User: The target is a phage protein from Lactobacillaceae, possibly a single domain of it.

Target sequence: MSKSEIFKKAWVLAKAGAVRFGGSSKDYFAASLKIVYAIPATFVLDVASSNHKPAWCARITGLDKRYGFKREFVNGGNGHWELADGVYNWGRGSKREYLIVSNGNAHVVYDDDVKLMFA

Starting minibinder, 69 residues: QLVSKARYKEAKELAKPFVKFFMKTRKKPDPSDPENAAIFRVEEEEFARIIVRVLYGDEDEEEEEEEAQ

Predicted complex (target, then binder):
């Protein structure tokens, strides 16, 4: 997260504090800045996983002519991963999803979107 | 948006000292009084939701003109 984004979010949070607890946004800014700095920039993917139907997660690192994408499995496993910024593919049984992780947020995308990102 | 339970738990922990500090600073109910504990828990949960929304949500959706009139 850039310094500009950090300060913008800290001011939004400080305004929310002032609305809820009274006073002005300036009274809350230092504490709000500490909160924004303390929040991890990783996304926690937490999905069902078992010995019979294990979940998996891989970071996509590029295109592959044989297999479509280059994938590197994310360490951790058992359905719980902390994901930094990047593009990921995860699955369990027949379920498969692609995720874009940015600043601790994730959103679902599709294989065509991912191909365009690496083309 | 996907928001994990761990992220909400982290936000609650960060909200506790924030709420305690500003409620005390603004002469709100005394946190040492056990009858006020429920008030502080509610404020911590509410502010934790705000933290998650600000850090991981899209703030622009709430600023749209749709609330005008």
């Amino acid at each position: 997260m850039s310094k500009s984004e950090i300060f913008k979010k800290a001011w939004v949070l400080a305004k929310a504090g002032a609305v809820r607890f009274g006073g002005s946004s300036k009274d809350y800014f230092a504490a709000s800045l500490k909160i924004v700095y303390a929040i991890p920039a990783t996304f926690v993917l937490d999905v069902a996983s078992s010995n019979h139907k294990p979940a998996w997660c891989a970071r996509i690192t590029g295109l592959d002519k044989r297999y479509g994408f280059k994938r590197e499995f994310v360490n951790g496993g058992n359905g719980h991963w902390e994901l930094a910024d990047g593009v990921y593919n995860w699955g369990r049984g027949s379920k498969r999803e692609y995720l874009i992780v940015s600043n601790g947020n994730a959103h679902v995308v599709y294989d065509d979107d991912v191909k365009l990102m690496f083309a | 948006q996907l928001v994990s339970k761990a992220r909400y738990k982290e936000a609650k922990e960060l909200a506790k000292p924030f709420v305690k500090f500003f409620m005390k600073t603004r002469k709100k109910p005394d946190p040492s009084d056990p009858e006020n504990a429920a008030i502080f828990r509610v404020e911590e949960e509410e502010f934790a939701r705000i933290i998650v929304r600000v850090l991981y949500g899209d703030e622009d959706e709430e600023e749209e003109e749709e609330e005008a009139q």

Where does the binder sit?

Advisor: It lies mainly against a helical surface, where target L13, F21, Y28, I35 and I39 form a hydrophobic patch bordered by charged K9, R20 and D27. The binder's first two helices cover this patch, and its N-terminus reaches toward target F43 and V44. All structures and binding effects here are computed, and none has been tested by experiment.

User: What does V3→I/V42→K do to the starting design?

Advisor: This mutant ranks better and becomes the reference, the best design so far, on which further changes are made. Binder V3 in helix 1 grazes target F43, and the longer isoleucine also brushes N105. Position 42 in helix 2 has no lasting target contact with either side chain. Such small differences do not show which change matters.

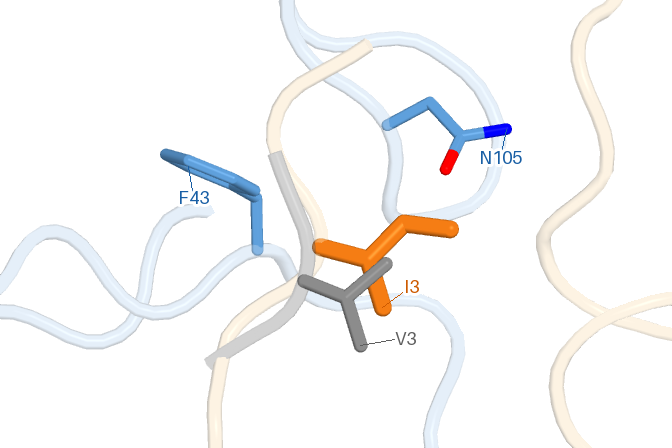
Binder V3→I beside target F43 and N105, with the old side chain gray, the new one orange and target residues blue. In every panel, a dashed line is a polar contact in that particular model; the text goes by what most predictions agree on, which may be fewer bonds.

User: And Y56→K?

Advisor: It is expected to hurt, so Y56 stays. In helix 2, this tyrosine rests against target I39, N103, G104 and N105, with a backbone hydrogen bond to N105. The mutant cannot be placed reliably, perhaps because a flexible, charged lysine replaces the broad ring poorly.

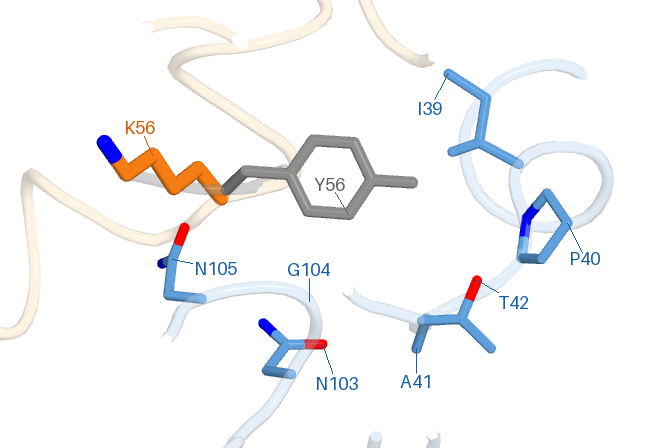
Binder Y56→K, overlaid on the reference pose near target I39, N103, G104 and N105.

User: How about I3→M/F18→M/I51→V?

Advisor: The mutant scores below the reference and is dropped. Beyond the light contacts of binder I3, F18 in helix 1 meets target A31 and I35, while I51 in helix 2 meets target L13 and I35. The new binding position is uncertain. Thinner packing around I35 is a plausible cause, though no single change can be blamed.

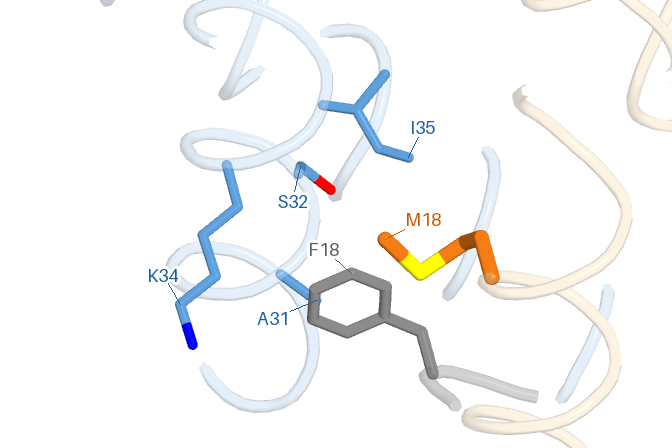
Binder F18→M beside target A31, S32, K34 and I35.

User: What happens with K20→R/F47→Y/V54→T?

Advisor: The modelled interface improves, and all three changes carry forward. In helix 2, binder Y47 keeps the ring's contacts with target A16 and F21, loses G17, and adds a hydrogen bond to the backbone of L13. Binder T54 retains the backbone bond to target K9 and the packing against K9 and V12, and also touches L13. Binder position 20 makes no stable contact. The tyrosine hydroxyl may contribute, but its effect is not isolated.

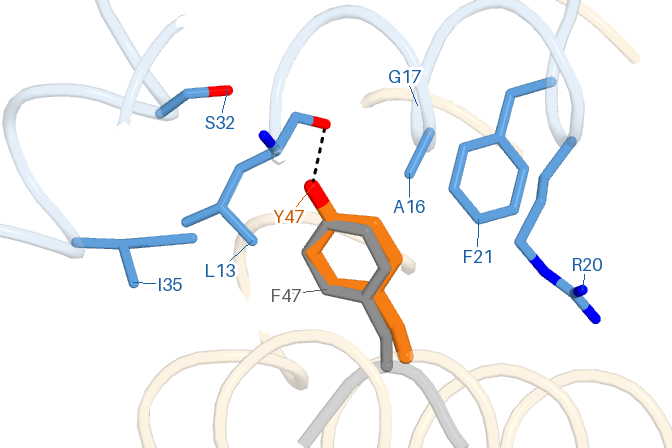
Binder F47→Y among target L13, A16, G17 and F21.

User: What about E43→L/L55→M?

Advisor: It ranks about the same, leaving the reference in place. Both positions are in helix 2. Leucine at 43 gives up the salt bridge to target R20 and only skims F21. Methionine at 55 still lies against target K9, V36 and I39, but its backbone hydrogen bond goes to N103 instead of K9. Contacts elsewhere are both gained and lost, so opposing effects may cancel.

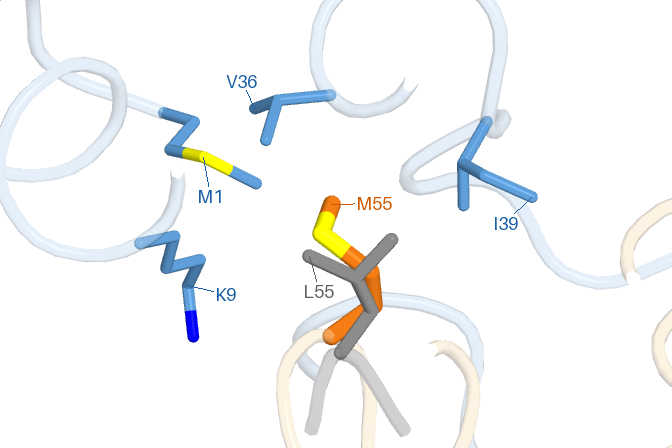
Binder L55→M beside target M1, K9, V36 and I39.

User: And V19→I/Y47→F/E65→D?

Advisor: This combination is expected to reduce affinity and is not kept. Binder F47 touches target A16, G17, R20 and F21, but has no hydroxyl for the bond to L13. Binder position 19 in helix 1 still meets target F21, and position 65 in helix 3 has no lasting partner. The missing bond is a reasonable suspect, although the bulkier I19 could also matter.

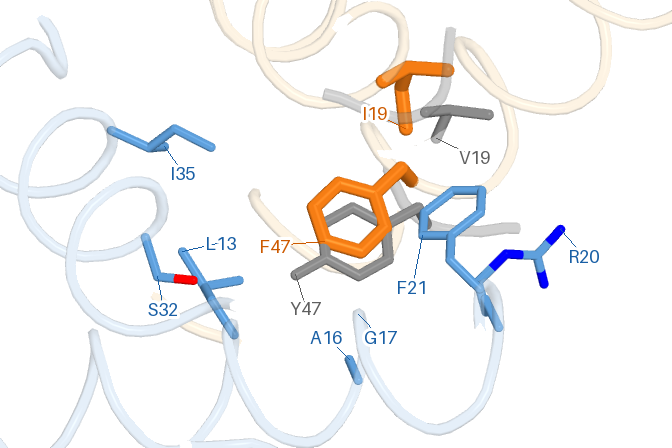
Binder Y47→F/V19→I near target L13, A16, G17, R20 and F21.

User: How does L2→D/F18→I/R26→K fare?

Advisor: It ranks far worse, with no dependable placement. In the reference, binder L2 touches target F43 and A106, and binder F18 spans target G17, F21, Y28, A31 and I35. Binder R26, also in helix 1, leans on target F21, forms a salt bridge with D27 and hydrogen-bonds to Y28. Isoleucine lacks the flat ring and lysine offers fewer hydrogen-bonding directions, so several contacts may suffer together.

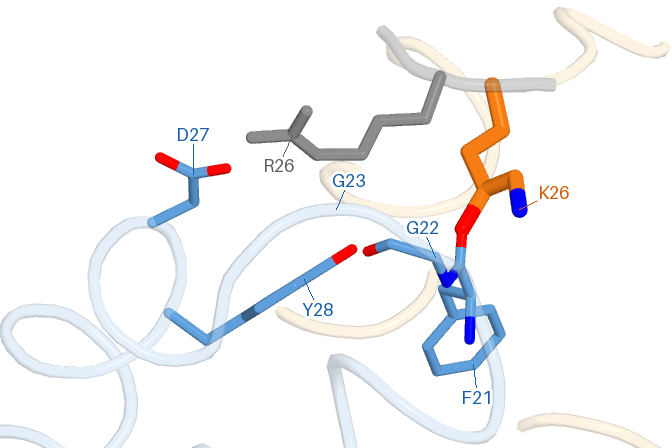
Binder R26→K beside target F21, D27 and Y28.

User: What does V19→P do?

Advisor: The modelled interface deteriorates sharply. Binder V19 sits against target F21, whereas the mutant has no clear binding position. Proline lacks the amide hydrogen needed within a helix, so it probably distorts helix 1 right beside binder F18.

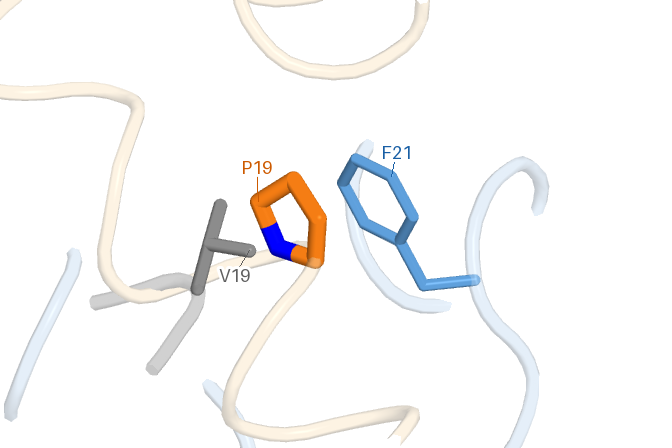
Binder V19→P next to target F21.

User: And E65→D alone?

Advisor: It scores level with the reference and is not adopted. Neither acidic side chain steadily contacts the target. Elsewhere, binder S4 leaves target V44 and binder T54 loses its backbone bond to target K9, without evident cost. This suggests that the earlier setback involving E65→D comes from V19→I, Y47→F or both.

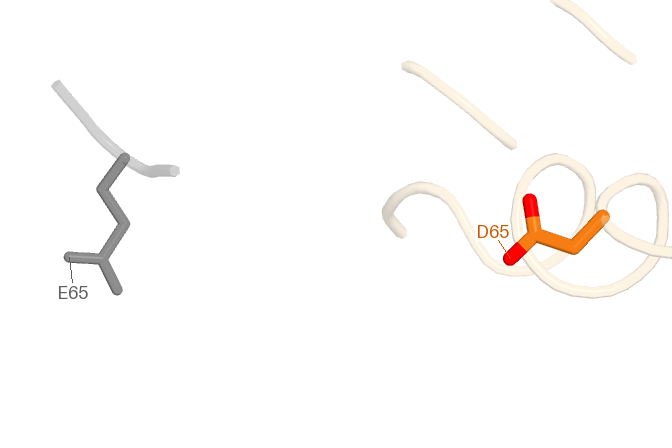
Binder E65→D, with the old binder overlaid on the new pose and no target residue close enough to draw.

User: What about Y47→D?

Advisor: It is expected to hurt greatly. Binder Y47 covers target A16 and F21 while bonding to the L13 backbone, and the mutant yields no trustworthy arrangement. Aspartate is probably too short for either role, and would put a charge against a largely nonpolar surface.

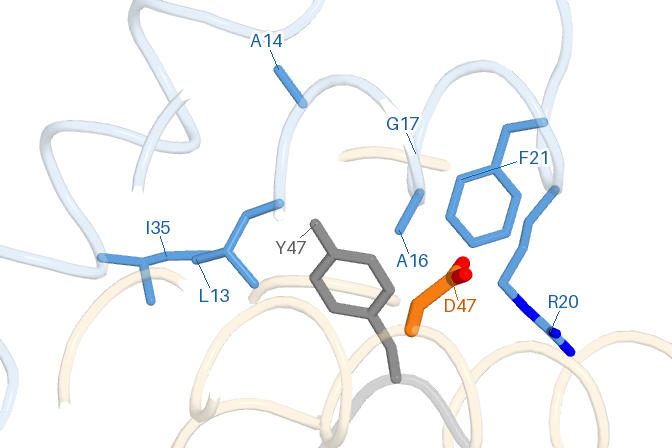
Binder Y47→D, overlaid on the reference pose near target L13, A16 and F21.

User: What does L55→M do by itself?

Advisor: It is expected to enhance affinity, and it joins the reference. Like leucine, binder M55 touches target K9, V36 and I39 and makes a backbone hydrogen bond to K9. The contacts therefore do not explain the gain, though the flexible methionine may fit more comfortably. The result also implies that E43→L offsets this benefit when the two are paired.

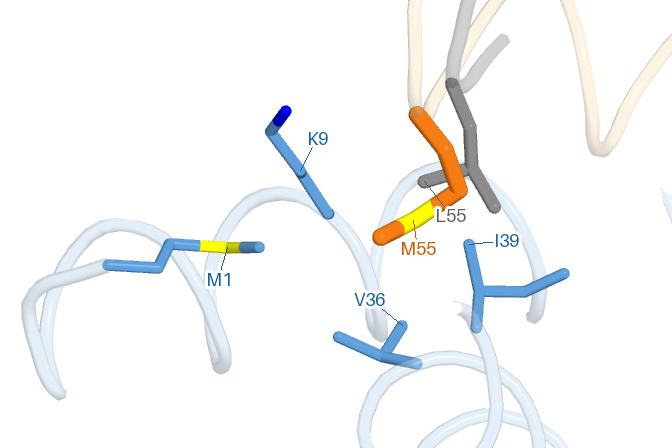
Binder L55→M among target M1, K9, V36 and I39.

User: How about Q1→S/L2→E/A6→R?

Advisor: This mutant scores above the reference and replaces it. Binder position 1 lets go of target N105 and H107, while position 2 leaves target F43 and A106 and just brushes G76 and G77. Binder R6 trades alanine's contact with target V44 for a salt bridge to E82, and binder I3 settles against target V44, H80 and E82. The new charge pair and repacking may outweigh the losses, but the credit belongs to the set.

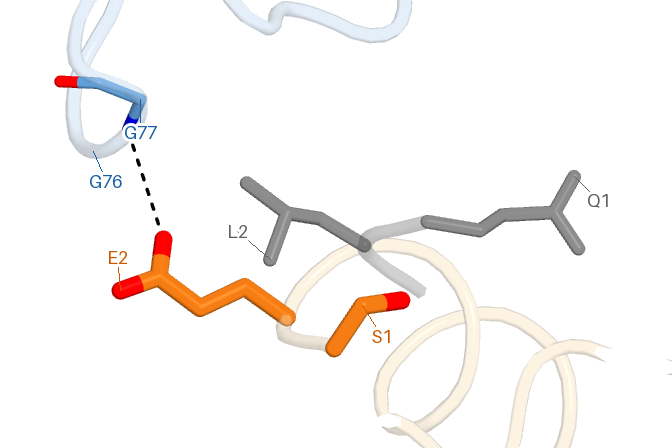
Binder L2→E/Q1→S near target G76 and G77, with the old binder overlaid on the new pose.

User: And R6→Y?

Advisor: It ranks worse, so R6 remains. Tyrosine cannot form the salt bridge to target E82 and finds no other steady partner. Although a few contacts shift elsewhere, this single change supports the value of a positive charge here.

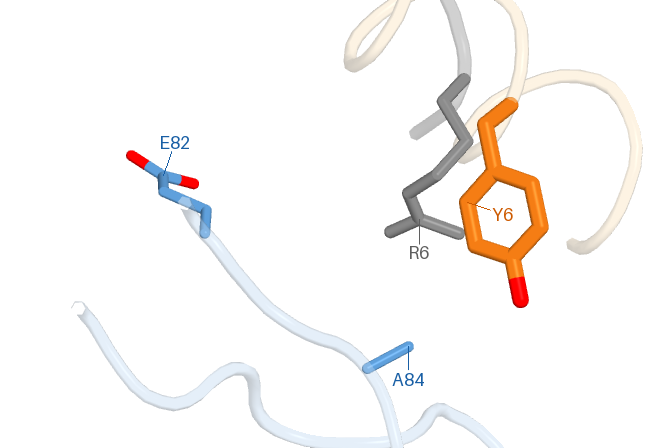
Binder R6→Y beside target E82 and A84.

User: What happens with V19→A?

Advisor: It scores far below the reference. Alanine still touches target F21, but binder L14 loses target I35 and binder E10 loses target I39, while binder Y47 gains target G17 and F21. The local contact does not explain so large a drop. Valine's bulk may help seat helix 1 along the patch.

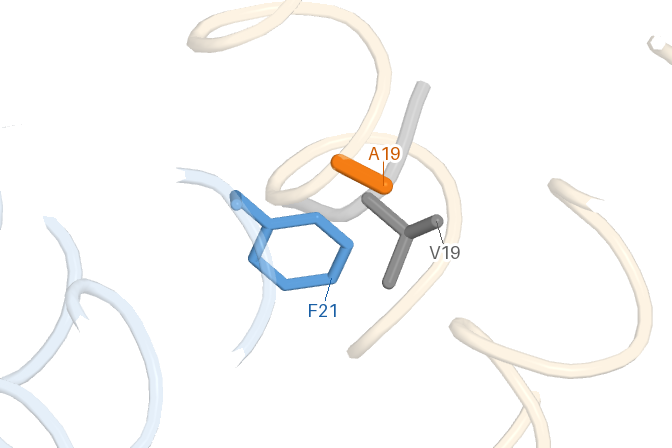
Binder V19→A next to target F21.

User: What about E2→I/F18→Y/Y47→M?

Advisor: The modelled interface deteriorates, and the reference stands. Binder Y18 gains a hydrogen bond to target S32 but loses G17 and F21. Binder M47 meets target F21 in place of L13 and A16, giving up the bond to the L13 backbone, and binder I2 has no stable contact. The new hydrogen bond apparently fails to make up for these losses.

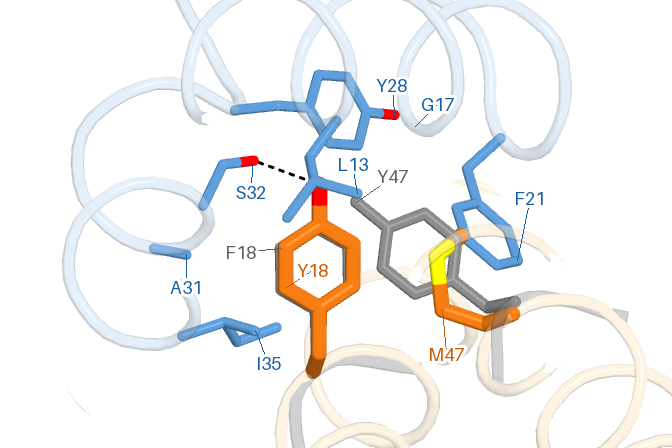
Binder F18→Y/Y47→M near target L13, F21, Y28 and S32, with the old binder overlaid on the new pose.

User: And L14→V/E43→P/I50→V?

Advisor: Together they are expected to reduce affinity, so none is kept. In helix 1, V14 retains leucine's contacts with target I35, A38 and I39. In helix 2, P43 loses the salt bridge to target R20, and V50 only grazes target L13, A16 and R20, where isoleucine rests against A16. Binder F18 also loses target F21 and Y28. Looser packing, the missing charge and helix strain from proline could each contribute.

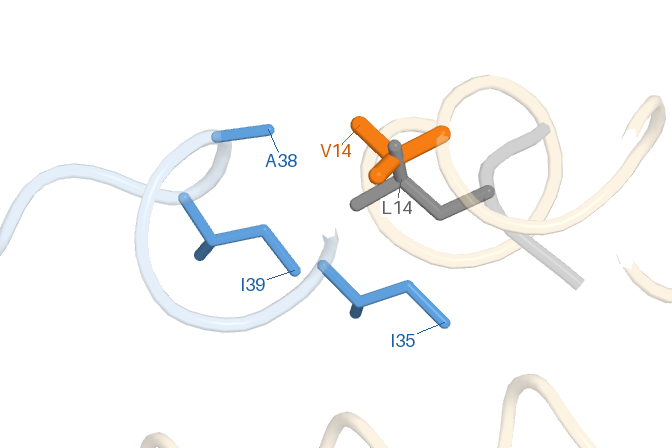
Binder L14→V beside target I35, A38 and I39.

User: How does T54→K/Y56→F fare?

Advisor: The pair ranks far worse. Binder K54 keeps target V12 and L13 and makes a backbone hydrogen bond to K9, but no longer packs against it. Binder F56 touches target I39 as tyrosine does. Farther away, binder I3 and E10 lose target V44 and I39, respectively. Repulsion between the two lysines is possible, but the contacts leave the size of the drop unexplained.

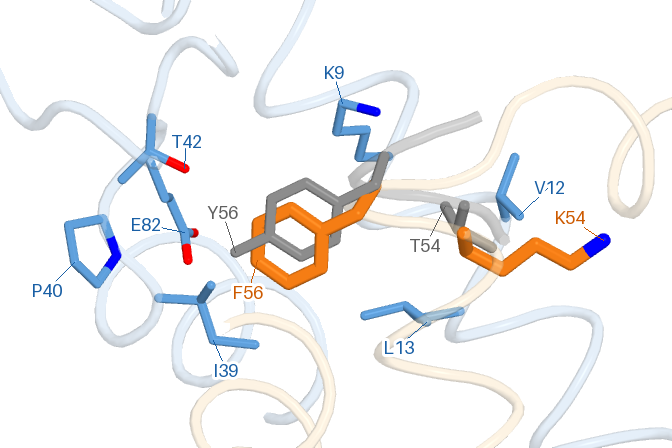
Binder T54→K/Y56→F near target K9, V12, L13 and I39.

User: What does E2→Y/L14→W/I51→N do?

Advisor: It is expected to hurt severely, and its position on the target is unresolved. In the reference, binder E2 is peripheral, but L14 and I51 converge on target I35 from separate helices. Tryptophan may crowd that junction, while asparagine would bring a polar amide into it.

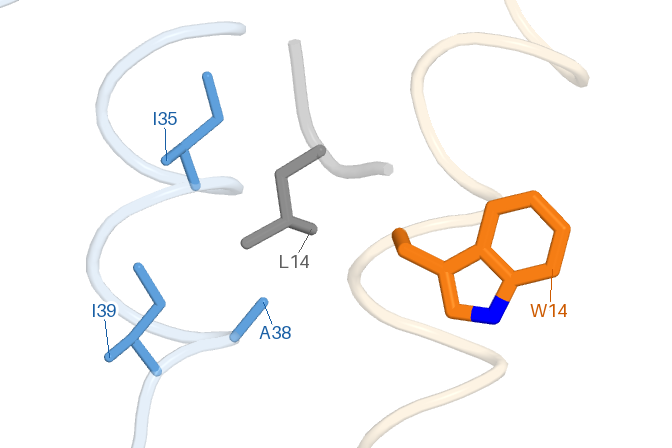
Binder L14→W, overlaid on the reference pose near target I35, A38 and I39.

User: Which design comes out best overall?

Advisor: It is the reference carrying Q1→S/L2→E/V3→I/A6→R/K20→R/V42→K/F47→Y/V54→T/L55→M. It ranks far better than the start, and its interface is predicted with confidence.

Final sequence: SEISKRRYKEAKELAKPFVRFFMKTRKKPDPSDPENAAIFRKEEEEYARIIVRTMYGDEDEEEEEEEAQ

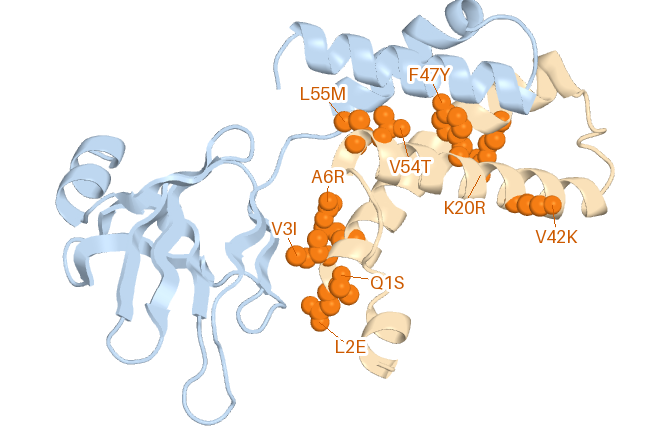
The whole final complex, with the target pale blue, the binder pale orange and side chains that differ from the start as orange spheres.

User: What does this target want from a binder?

Advisor: The predictions favor a hydrophobic face spread over two helices. On helix 1, that means phenylalanine at 18 between target F21, Y28 and I35, valine at 19 against F21, and leucine at 14 near I35 and I39. On helix 2, they favor tyrosine at 47, which combines packing with a bond to the target L13 backbone, isoleucines at 50 and 51, a compact threonine at 54, methionine at 55 and tyrosine at 56.

Around that face, they favor complementary charges: binder R6 and R7 opposite target E82, binder R26 opposite target D27, and binder E43 opposite target R20. Single changes support the choices at binder positions 6, 19, 47, 55 and 56, while the others rest on combined changes or contacts alone.

They disfavor alanine or proline at 19, aspartate at 47, lysine at 56 and tyrosine at 6. With less certainty, they also argue against replacing F18, putting proline at 43 or lysine at 54, and bringing very bulky or polar side chains against target I35.